# Nanobody variants against Sarcocystatin-A

The target, Sarcocystatin-A: MKYVLILCVITLATVAYAQPQCVGCPSEVKGDKLKQSEETLNKSLSKLAAGDGPTYKLVKINSATTQVVSGSKDVINADLKDENDKTKTCDITIWSQPWLENGIEVTFNCPGEPKVVKKHSA

The starting nanobody, numbered sequentially along its chain: EVQLVESGGGLVQPGRSLTLSCAASGFAIENAIMGWYRQAPGKQRELVAAIRWDLTTYADSVKGRFTISRDNAKNSIYLQMNSLRPEDTALYYCAAYDLVYSTEMYWGQGTQVTVSS

A model of the two together, with the target as the first chain:
């Protein structure tokens, strides 16, 4: 009786630990792959600065997640520098659908500021 | 030159299975976002399934029936299509893009899948 209950609890706990991979859910970008996240963000920052803005320079990337959706969705936590040399930490979401005209959608979510949504082409 | 070549399409009865293949050349697929898209007549091209590293996603209409996979050694991706329905009838495209080296989407020419009695 006791050992059967212990086995059930252990098997239930291992099943809970081994939950199925969430298909299409965000996944943390690790190691050398953060370089790809950094380059993706820099391309979008450059395109927006040359267009309708905002004008930010990347200071550093702190973390990122990526999600395979219709295209890709990258959420990047990064330190940005504005035109006044003021640094702030923002969450930047980049939803990339490069087959669409203006198919790269960038959302700036900076603390204490309204969200800014901009689009550019690939 | 980047090329994506699809194969495996055809005419099948409802409930049957097909496996699509896409062989890539001119780049290594290991770090690219690879996907299968489909376009039915008069409709916009839509995502069916995509893969990046070990991460996958599927359109809701194909979840549980279709499985995307890849073989880096053969530089190829696959789409296993089970329990096919008439609404799966479309031209199926292999696609790739790499946000690090290019923001352009590369497309194959497509392989036709027709599901009818």
């Amino acid at each position: 009786m006791k050992y059967v209950l212990i086995l059930c609890v252990i098997t239930l706990a291992t099943v809970a630990y081994a939950q199925p991979q969430c298909v299409g859910c965000p996944s943390e970008v690790k190691g050398d792959k953060l370089k790809q996240s950094e380059e993706t963000l820099n391309k979008s920052l450059s395109k927006l600065a040359a267009g309708d803005g905002p004008t930010y320079k990347l200071v550093k990337i702190n973390s990122a997640t990526t999600q395979v959706v219709s295209g890709s969705k990258d959420v990047i936590n990064a330190d940005l520098k504005d035109e006044n040399d003021k640094t702030k930490t923002c969450d930047i979401t980049i939803w990339s659908q490069p087959w669409l005209e203006n198919g790269i959608e960038v959302t700036f979510n900076c603390p204490g500021e309204p969200k800014v949504v901009k689009k550019h082409s690939a | 030159e980047v090329q994506l070549v699809e194969s495996g399409g055809g005419l099948v009865q409802p409930g049957r299975s097909l496996t699509l293949s896409c062989a890539a050349s001119g780049f290594a697929i290991e770090n690219a976002i690879m996907g299968w898209y489909r376009q039915a007549p008069g409709k916009q091209r839509e995502l069916v399934a995509a893969i990046r590293w070990d991460l996958t996603t599927y359109a809701d209409s194909v979840k549980g029936r279709f499985t995307i996979s890849r073989d880096n050694a053969k530089n190829s991706i696959y789409l296993q299509m089970n329990s096919l329905r008439p609404e799966d009838t479309a031209l199926y495209y292999c696609a790739a893009y790499d946000l690090v080296y290019s923001t352009e989407m590369y497309w194959g020419q497509g392989t036709q899948v027709t599901v009818s009695s």

All structures and outcomes here are computed predictions, not experimental measurements.

## 1. Arg52Thr

In the binder's CDR2 loop, Arg52 forms a salt bridge with target Asp74 and hydrogen bonds with target Gln36 and Thr66. Threonine is predicted to weaken binding, so the starting design remains the incumbent. No reliable pose emerges; a short, neutral side chain probably cannot replace those polar links.

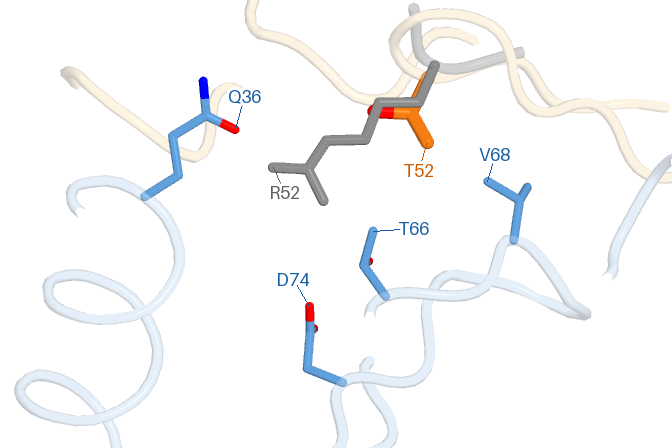
Arg52Thr, with the old side chain gray, the new one orange, and target Gln36, Thr66, Val68 and Asp74 blue. In every panel, a dashed line is a polar contact in that particular model; the text goes by what most predictions agree on, which may be fewer bonds.

## 2. Tyr58Arg + Leu99Thr

Binder Tyr58 in CDR2 rests against target Val23, while Leu99 in CDR3 meets target Thr40 and Ser96. The pair is predicted to strengthen binding and is carried forward. Arg58 only grazes Val23, and Thr99 has no consistent partner, so the contacts do not explain the gain.

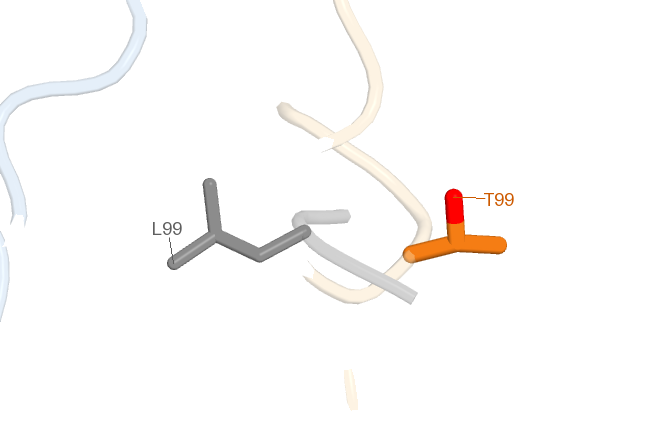
Leu99Thr, with the old binder superimposed on the new pose.

## 3. Arg52Lys + Trp53Glu

In the incumbent, Arg52 merely brushes target Val68, and its neighbor Trp53 lies against target Lys33 and Gln36. These swaps are predicted to weaken binding greatly and are dropped. The pose is uncertain. Glutamate might seem a natural partner for lysine, but it sacrifices a broad aromatic surface; neither swap can be blamed separately.

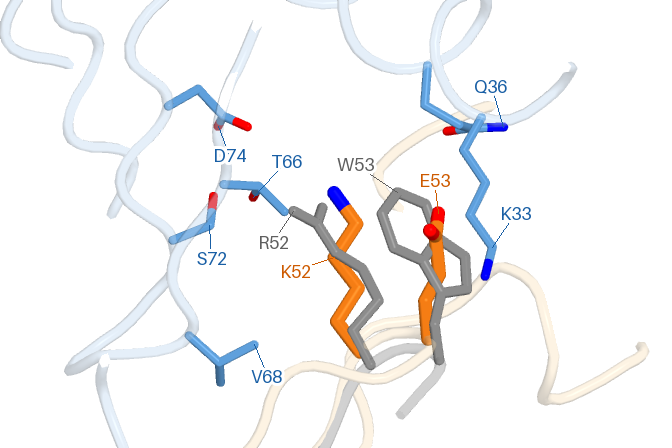
Arg52Lys + Trp53Glu on the earlier pose, near target Lys33, Gln36, Val68 and Asp74.

## 4. Trp53Tyr + Val100Ser

Binder Trp53 contacts target Lys33 and Gln36, and Val100 in CDR3 contacts target Glu39, all three partners being helical residues. The combination is predicted to weaken binding, and the incumbent stays. With no dependable pose, either the smaller ring or the loss of valine's nonpolar surface could be responsible.

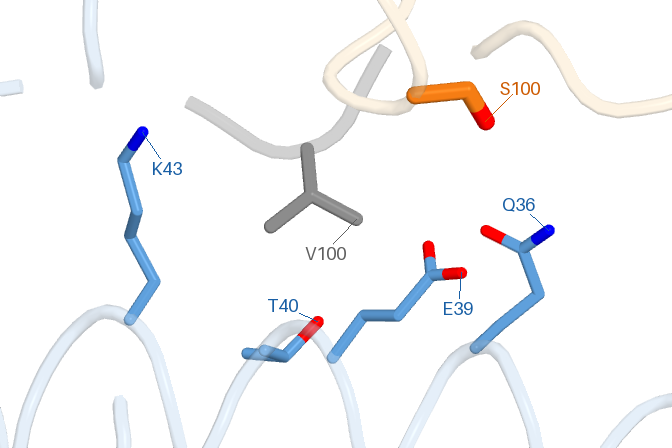
Val100Ser on the earlier pose, beside target Gln36, Glu39, Thr40 and Lys43.

## 5. Trp53Asn + Val100Gln

The same two binder residues, facing target Lys33, Gln36 and Glu39, now become amides. A large weakening of binding is predicted, and neither swap is kept. The variant cannot be placed with confidence; polar amides may be poor substitutes for nonpolar packing here.

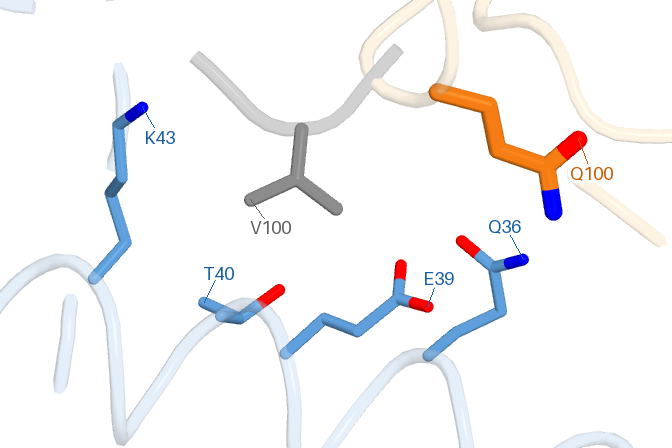
Val100Gln on the earlier pose, beside target Gln36, Glu39, Thr40 and Lys43.

## 6. Ile33Leu

Binder Ile33 in CDR1 touches target Ser72. Its isomer leaves predicted binding about the same and is not adopted. Leu33 meets target Val68 and Gly71. Binder Tyr37, Tyr97 and Met105 gain contacts with target Trp99, Ala122 and Pro98, respectively, while binder Thr103 loses Ala122. The packing apparently rearranges without net benefit.

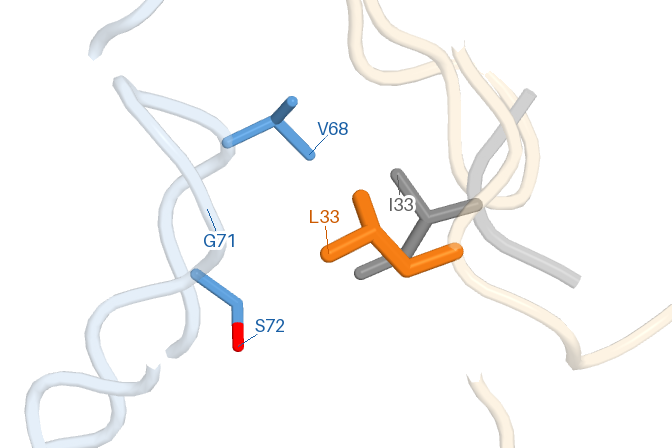
Ile33Leu among target Val68, Gly71 and Ser72.

## 7. Tyr97Lys

Tyr97 in CDR3 sits against the target's loop residues Pro98 and Trp99. Lysine is predicted to weaken binding, so tyrosine stays. No trustworthy pose results, but a flexible, charged chain plausibly fits these two rings less well than an aromatic face does.

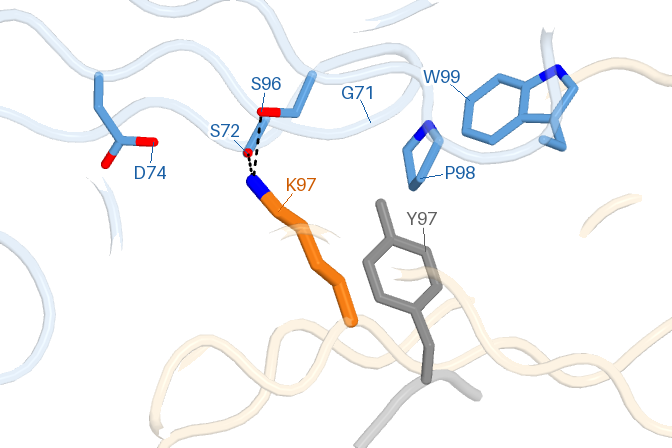
Tyr97Lys near target Ser72, Asp74, Pro98 and Trp99.

## 8. Leu55Met

Leu55 in CDR2 leans on target Ser27. With methionine, predicted binding is essentially unchanged, and the incumbent stands. Met55 keeps that contact and adds target Thr66, suggesting that either nonpolar chain serves.

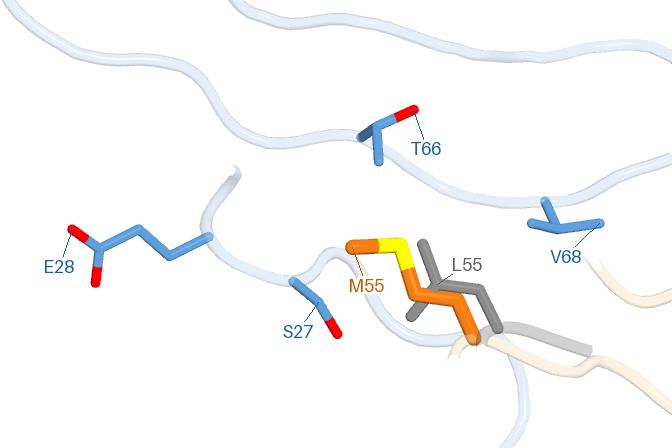
Leu55Met with target Ser27, Glu28, Thr66 and Val68.

## 9. Trp53Tyr

Binder Trp53, against target Lys33 and Gln36, now changes alone. This swap is predicted to strengthen binding greatly, giving a new incumbent. Tyr53 contacts target Lys33 and Thr66, and Lys33 gains a salt bridge from binder Glu30 and a hydrogen bond from binder Asn31. Contact with target Ala122 passes from binder Thr103 to Tyr97. The smaller ring may let CDR1 approach the target. By comparison, Val100Ser appears to be the liability in variant 4.

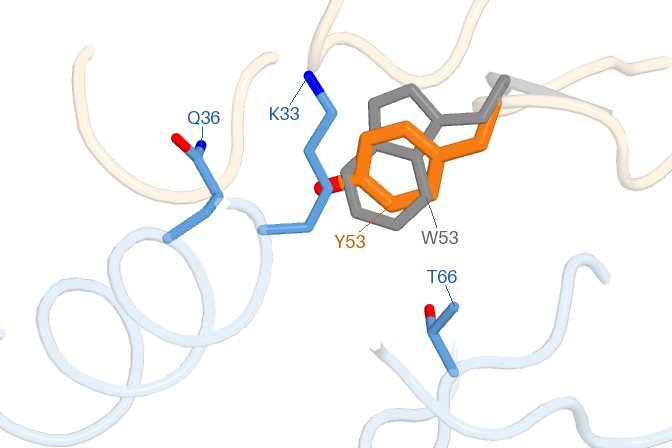
Trp53Tyr with target Lys33, Gln36 and Thr66.

## 10. Val100Asn + Thr103Met

Binder Val100 now touches target Glu39 and Thr40, and its backbone hydrogen-bonds to target Lys43. Thr103, also in CDR3, skims target Ala122. Together the swaps are predicted to weaken binding sharply and are discarded. The pose is unresolved. Another polar residue at position 100 is suspect, although methionine may contribute.

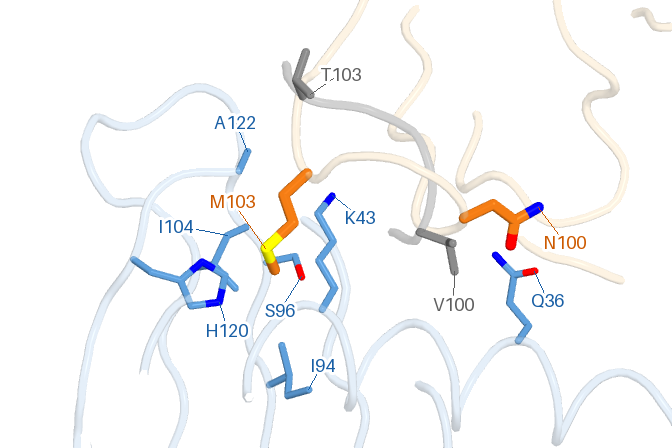
Val100Asn + Thr103Met on the earlier pose, near target Gln36, Lys43, Ile104 and Ala122.

## 11. Tyr53Thr + Val100Ile

Binder Tyr53 lies against target Lys33 and Thr66, while Val100 engages target Glu39, Thr40 and Lys43. Binding is predicted to weaken greatly, leaving the incumbent in place. No convincing pose is available to distinguish loss of the ring from possible crowding by isoleucine.

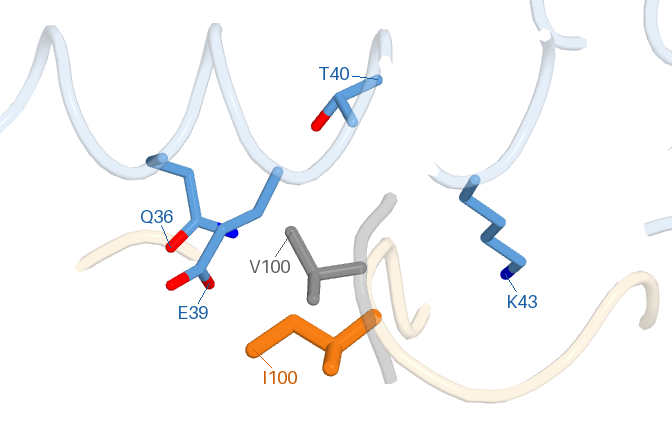
Val100Ile on the earlier pose, beside target Gln36, Glu39, Thr40 and Lys43.

## 12. Ile33Leu

Binder Ile33 still touches target Ser72, but the swap now occurs alongside Tyr53. Here it is predicted to weaken binding severely and is set aside. Leu33 meets target Gly71 and Ser72. Packing contacts appear elsewhere, but hydrogen bonds vanish between binder Arg52 and target Thr66, and between the binder backbone at Thr99 and Ser102 and target Lys43. Those losses may explain why a previously neutral swap is now costly.

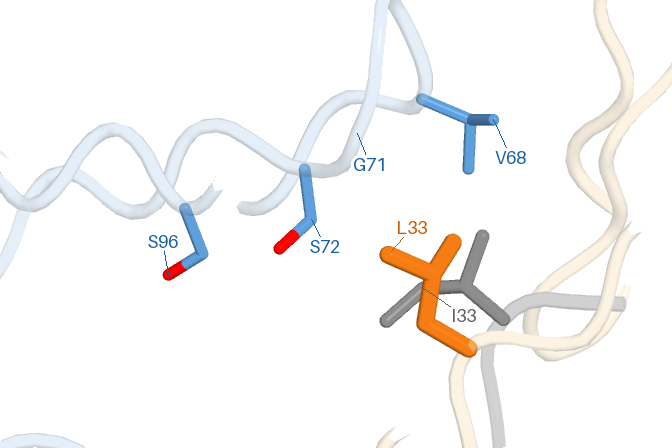
Ile33Leu among target Val68, Gly71, Ser72 and Ser96.

## 13. Glu30Asp + Met105Leu

Glu30 in CDR1 pairs with the charge of target Lys33, and Met105 in CDR3 nestles against target Pro98 and Trp99. The variant is predicted to weaken binding substantially and is not retained. Its placement is uncertain. Both swaps preserve chemical class but shorten reach, which could compromise either contact.

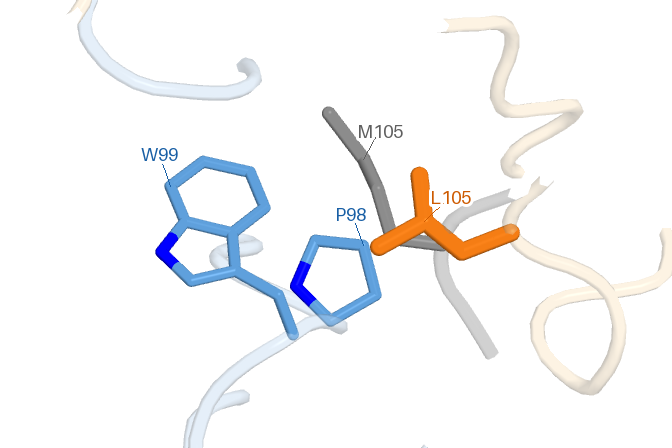
Met105Leu beside target Pro98 and Trp99.

## 14. Ile33Leu + Thr99Leu

Binder Ile33 contacts target Ser72. Binder Thr99 touches and hydrogen-bonds to target Thr40, with a backbone bond to target Lys43. A large strengthening of binding is predicted, and this variant becomes the incumbent.

Leu33 rests on target Gly71, while Leu99 spans Thr40 and Ser72 and keeps the backbone bond. Binder Thr57 adds contact with target Val69, and binder Tyr97 hydrogen-bonds to Lys43. Only Thr99Leu separates this variant from variant 12, so it makes the difference when Leu33 is present, perhaps by filling space near Ser72. Variant 2, which improves while losing Leu99, suggests that the benefit depends on context.

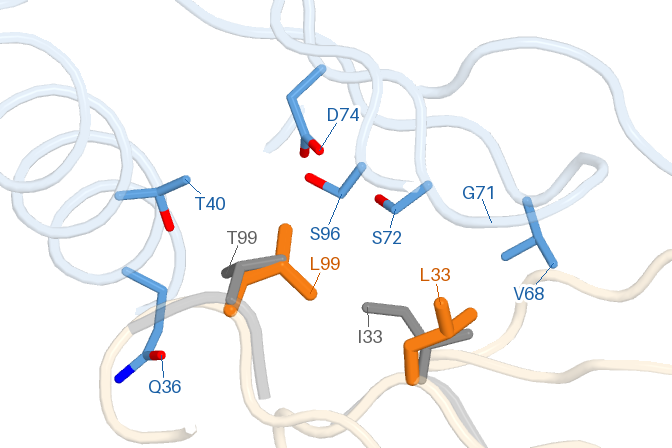
Ile33Leu + Thr99Leu near target Thr40, Val68, Gly71 and Ser72.

## 15. Ala50Trp + Leu99Ala

Ala50 in CDR2 scarcely reaches target Val68, while binder Leu99 bridges target Thr40 and Ser72. The two swaps are predicted to weaken binding greatly and are rejected. Trp50 reaches target Val68, Gly71 and Trp99, but Ala99 lacks the Ser72 contact, and binder Tyr97 loses its bond to target Lys43. Bulk at one site may fail to repay trimming at the other, or may itself disturb the fit.

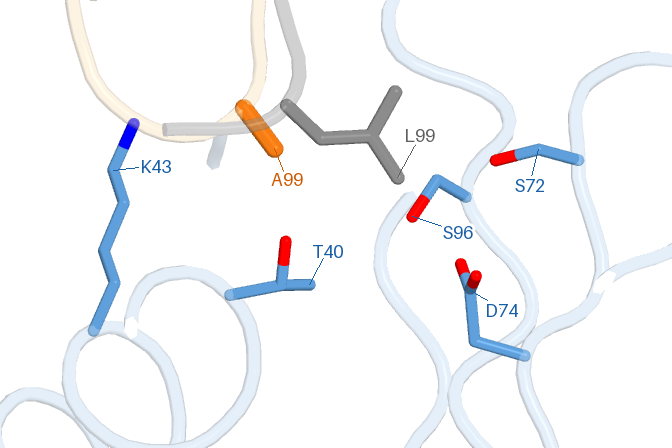
Leu99Ala near target Thr40, Lys43 and Ser72.

## 16. Val100Thr

Binder Val100 sits against target Glu39. Threonine, though similar in shape, is predicted to weaken binding sharply, so valine stays. Thr100 only grazes target Gln36 and Glu39, and backbone hydrogen bonds disappear from binder Thr56 to target Gly24 and from binder Leu99 to target Lys43. Since a hydroxyl simply replaces a methyl, the site probably prefers a nonpolar group.

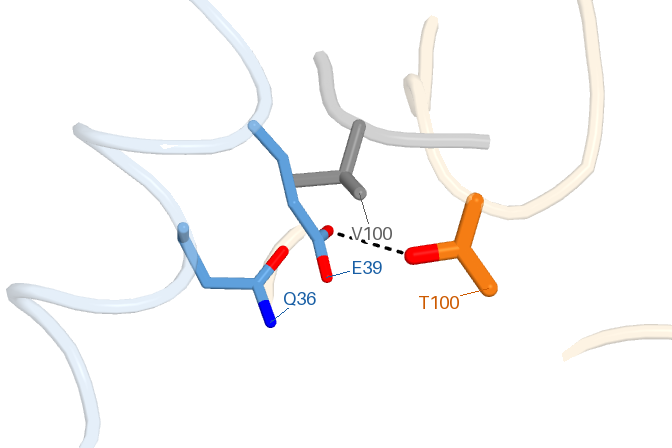
Val100Thr near target Gln36 and Glu39, with the old binder superimposed on the new pose.

## 17. Thr56Val

Thr56 in CDR2 shares a backbone-to-backbone hydrogen bond with target Gly24. Predicted binding holds roughly steady, and the incumbent is kept. Val56 makes the same bond, as expected for an interaction that does not use the side chain.

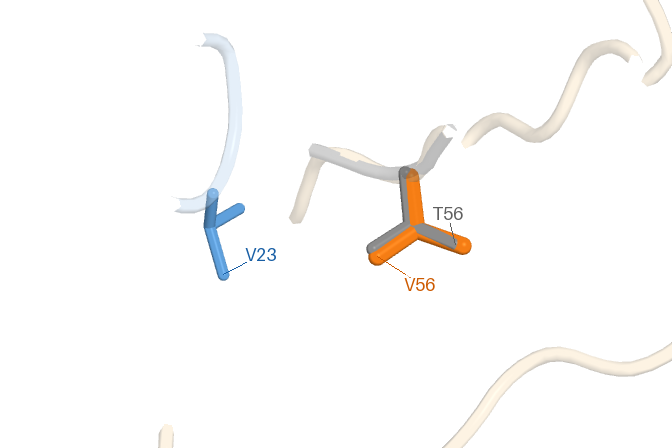
Thr56Val beside target Val23.

## 18. Thr57Leu

Thr57 in CDR2 lies against target Val68 and Val69. Leucine makes little difference to predicted binding and is not carried forward. It touches the same two valines, so its extra bulk seems to add little.

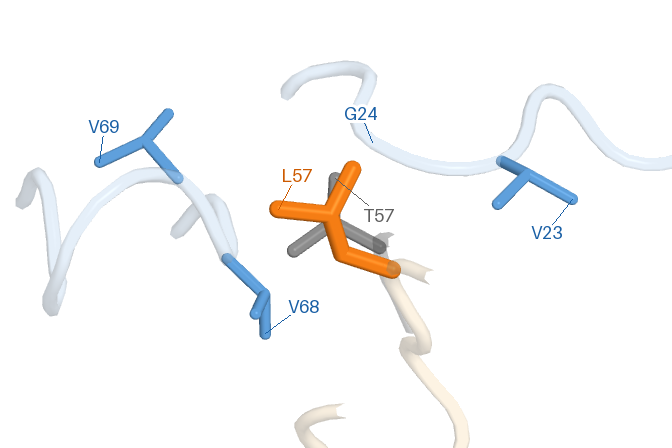
Thr57Leu with target Val23, Gly24, Val68 and Val69.

## What the predictions favor

The best design differs from the start by Ile33Leu + Trp53Tyr + Tyr58Arg, with position 99 back to leucine, and is predicted to bind far more strongly, with a confidently modelled interface.

Its sequence: EVQLVESGGGLVQPGRSLTLSCAASGFAIENALMGWYRQAPGKQRELVAAIRYDLTTRADSVKGRFTISRDNAKNSIYLQMNSLRPEDTALYYCAAYDLVYSTEMYWGQGTQVTVSS

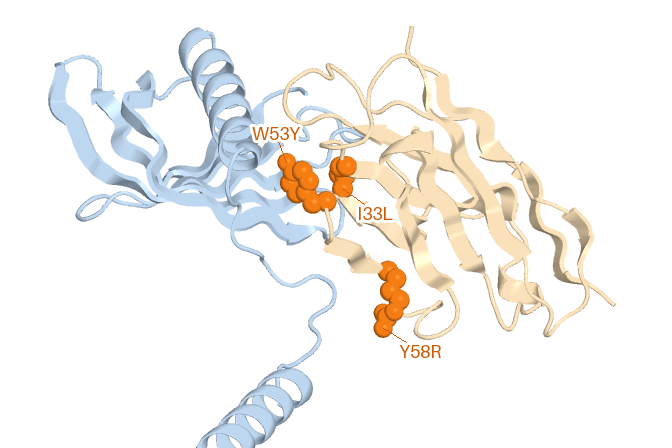
The final complex, with the target pale blue, the binder pale orange, and side chains differing from the start as orange spheres.

Along the target's helical surface, the predictions favor binder Tyr53, Glu30 and Asn31 around target Lys33, and a compact, nonpolar Val100 against target Glu39. CDR3 supplies hydrogen bonds to target Lys43, and binder Leu99 links target Thr40 to Ser72. Elsewhere, they favor a long, cationic Arg52 facing target Asp74, and an aromatic Tyr97 with a nonpolar Met105 at the target's Pro98–Trp99 loop. Support for Glu30, Asn31 and Met105 rests on contacts or paired swaps alone.

Binder positions 55 to 57 tolerate the nonpolar swaps tried. The changes to avoid are polar residues at binder position 100, threonine at 52, lysine at 97 and, on the evidence of paired swaps, loss of the ring at 53. Alongside Tyr53, Leu33 is favored with Leu99 but not with Thr99, so these positions are best judged together.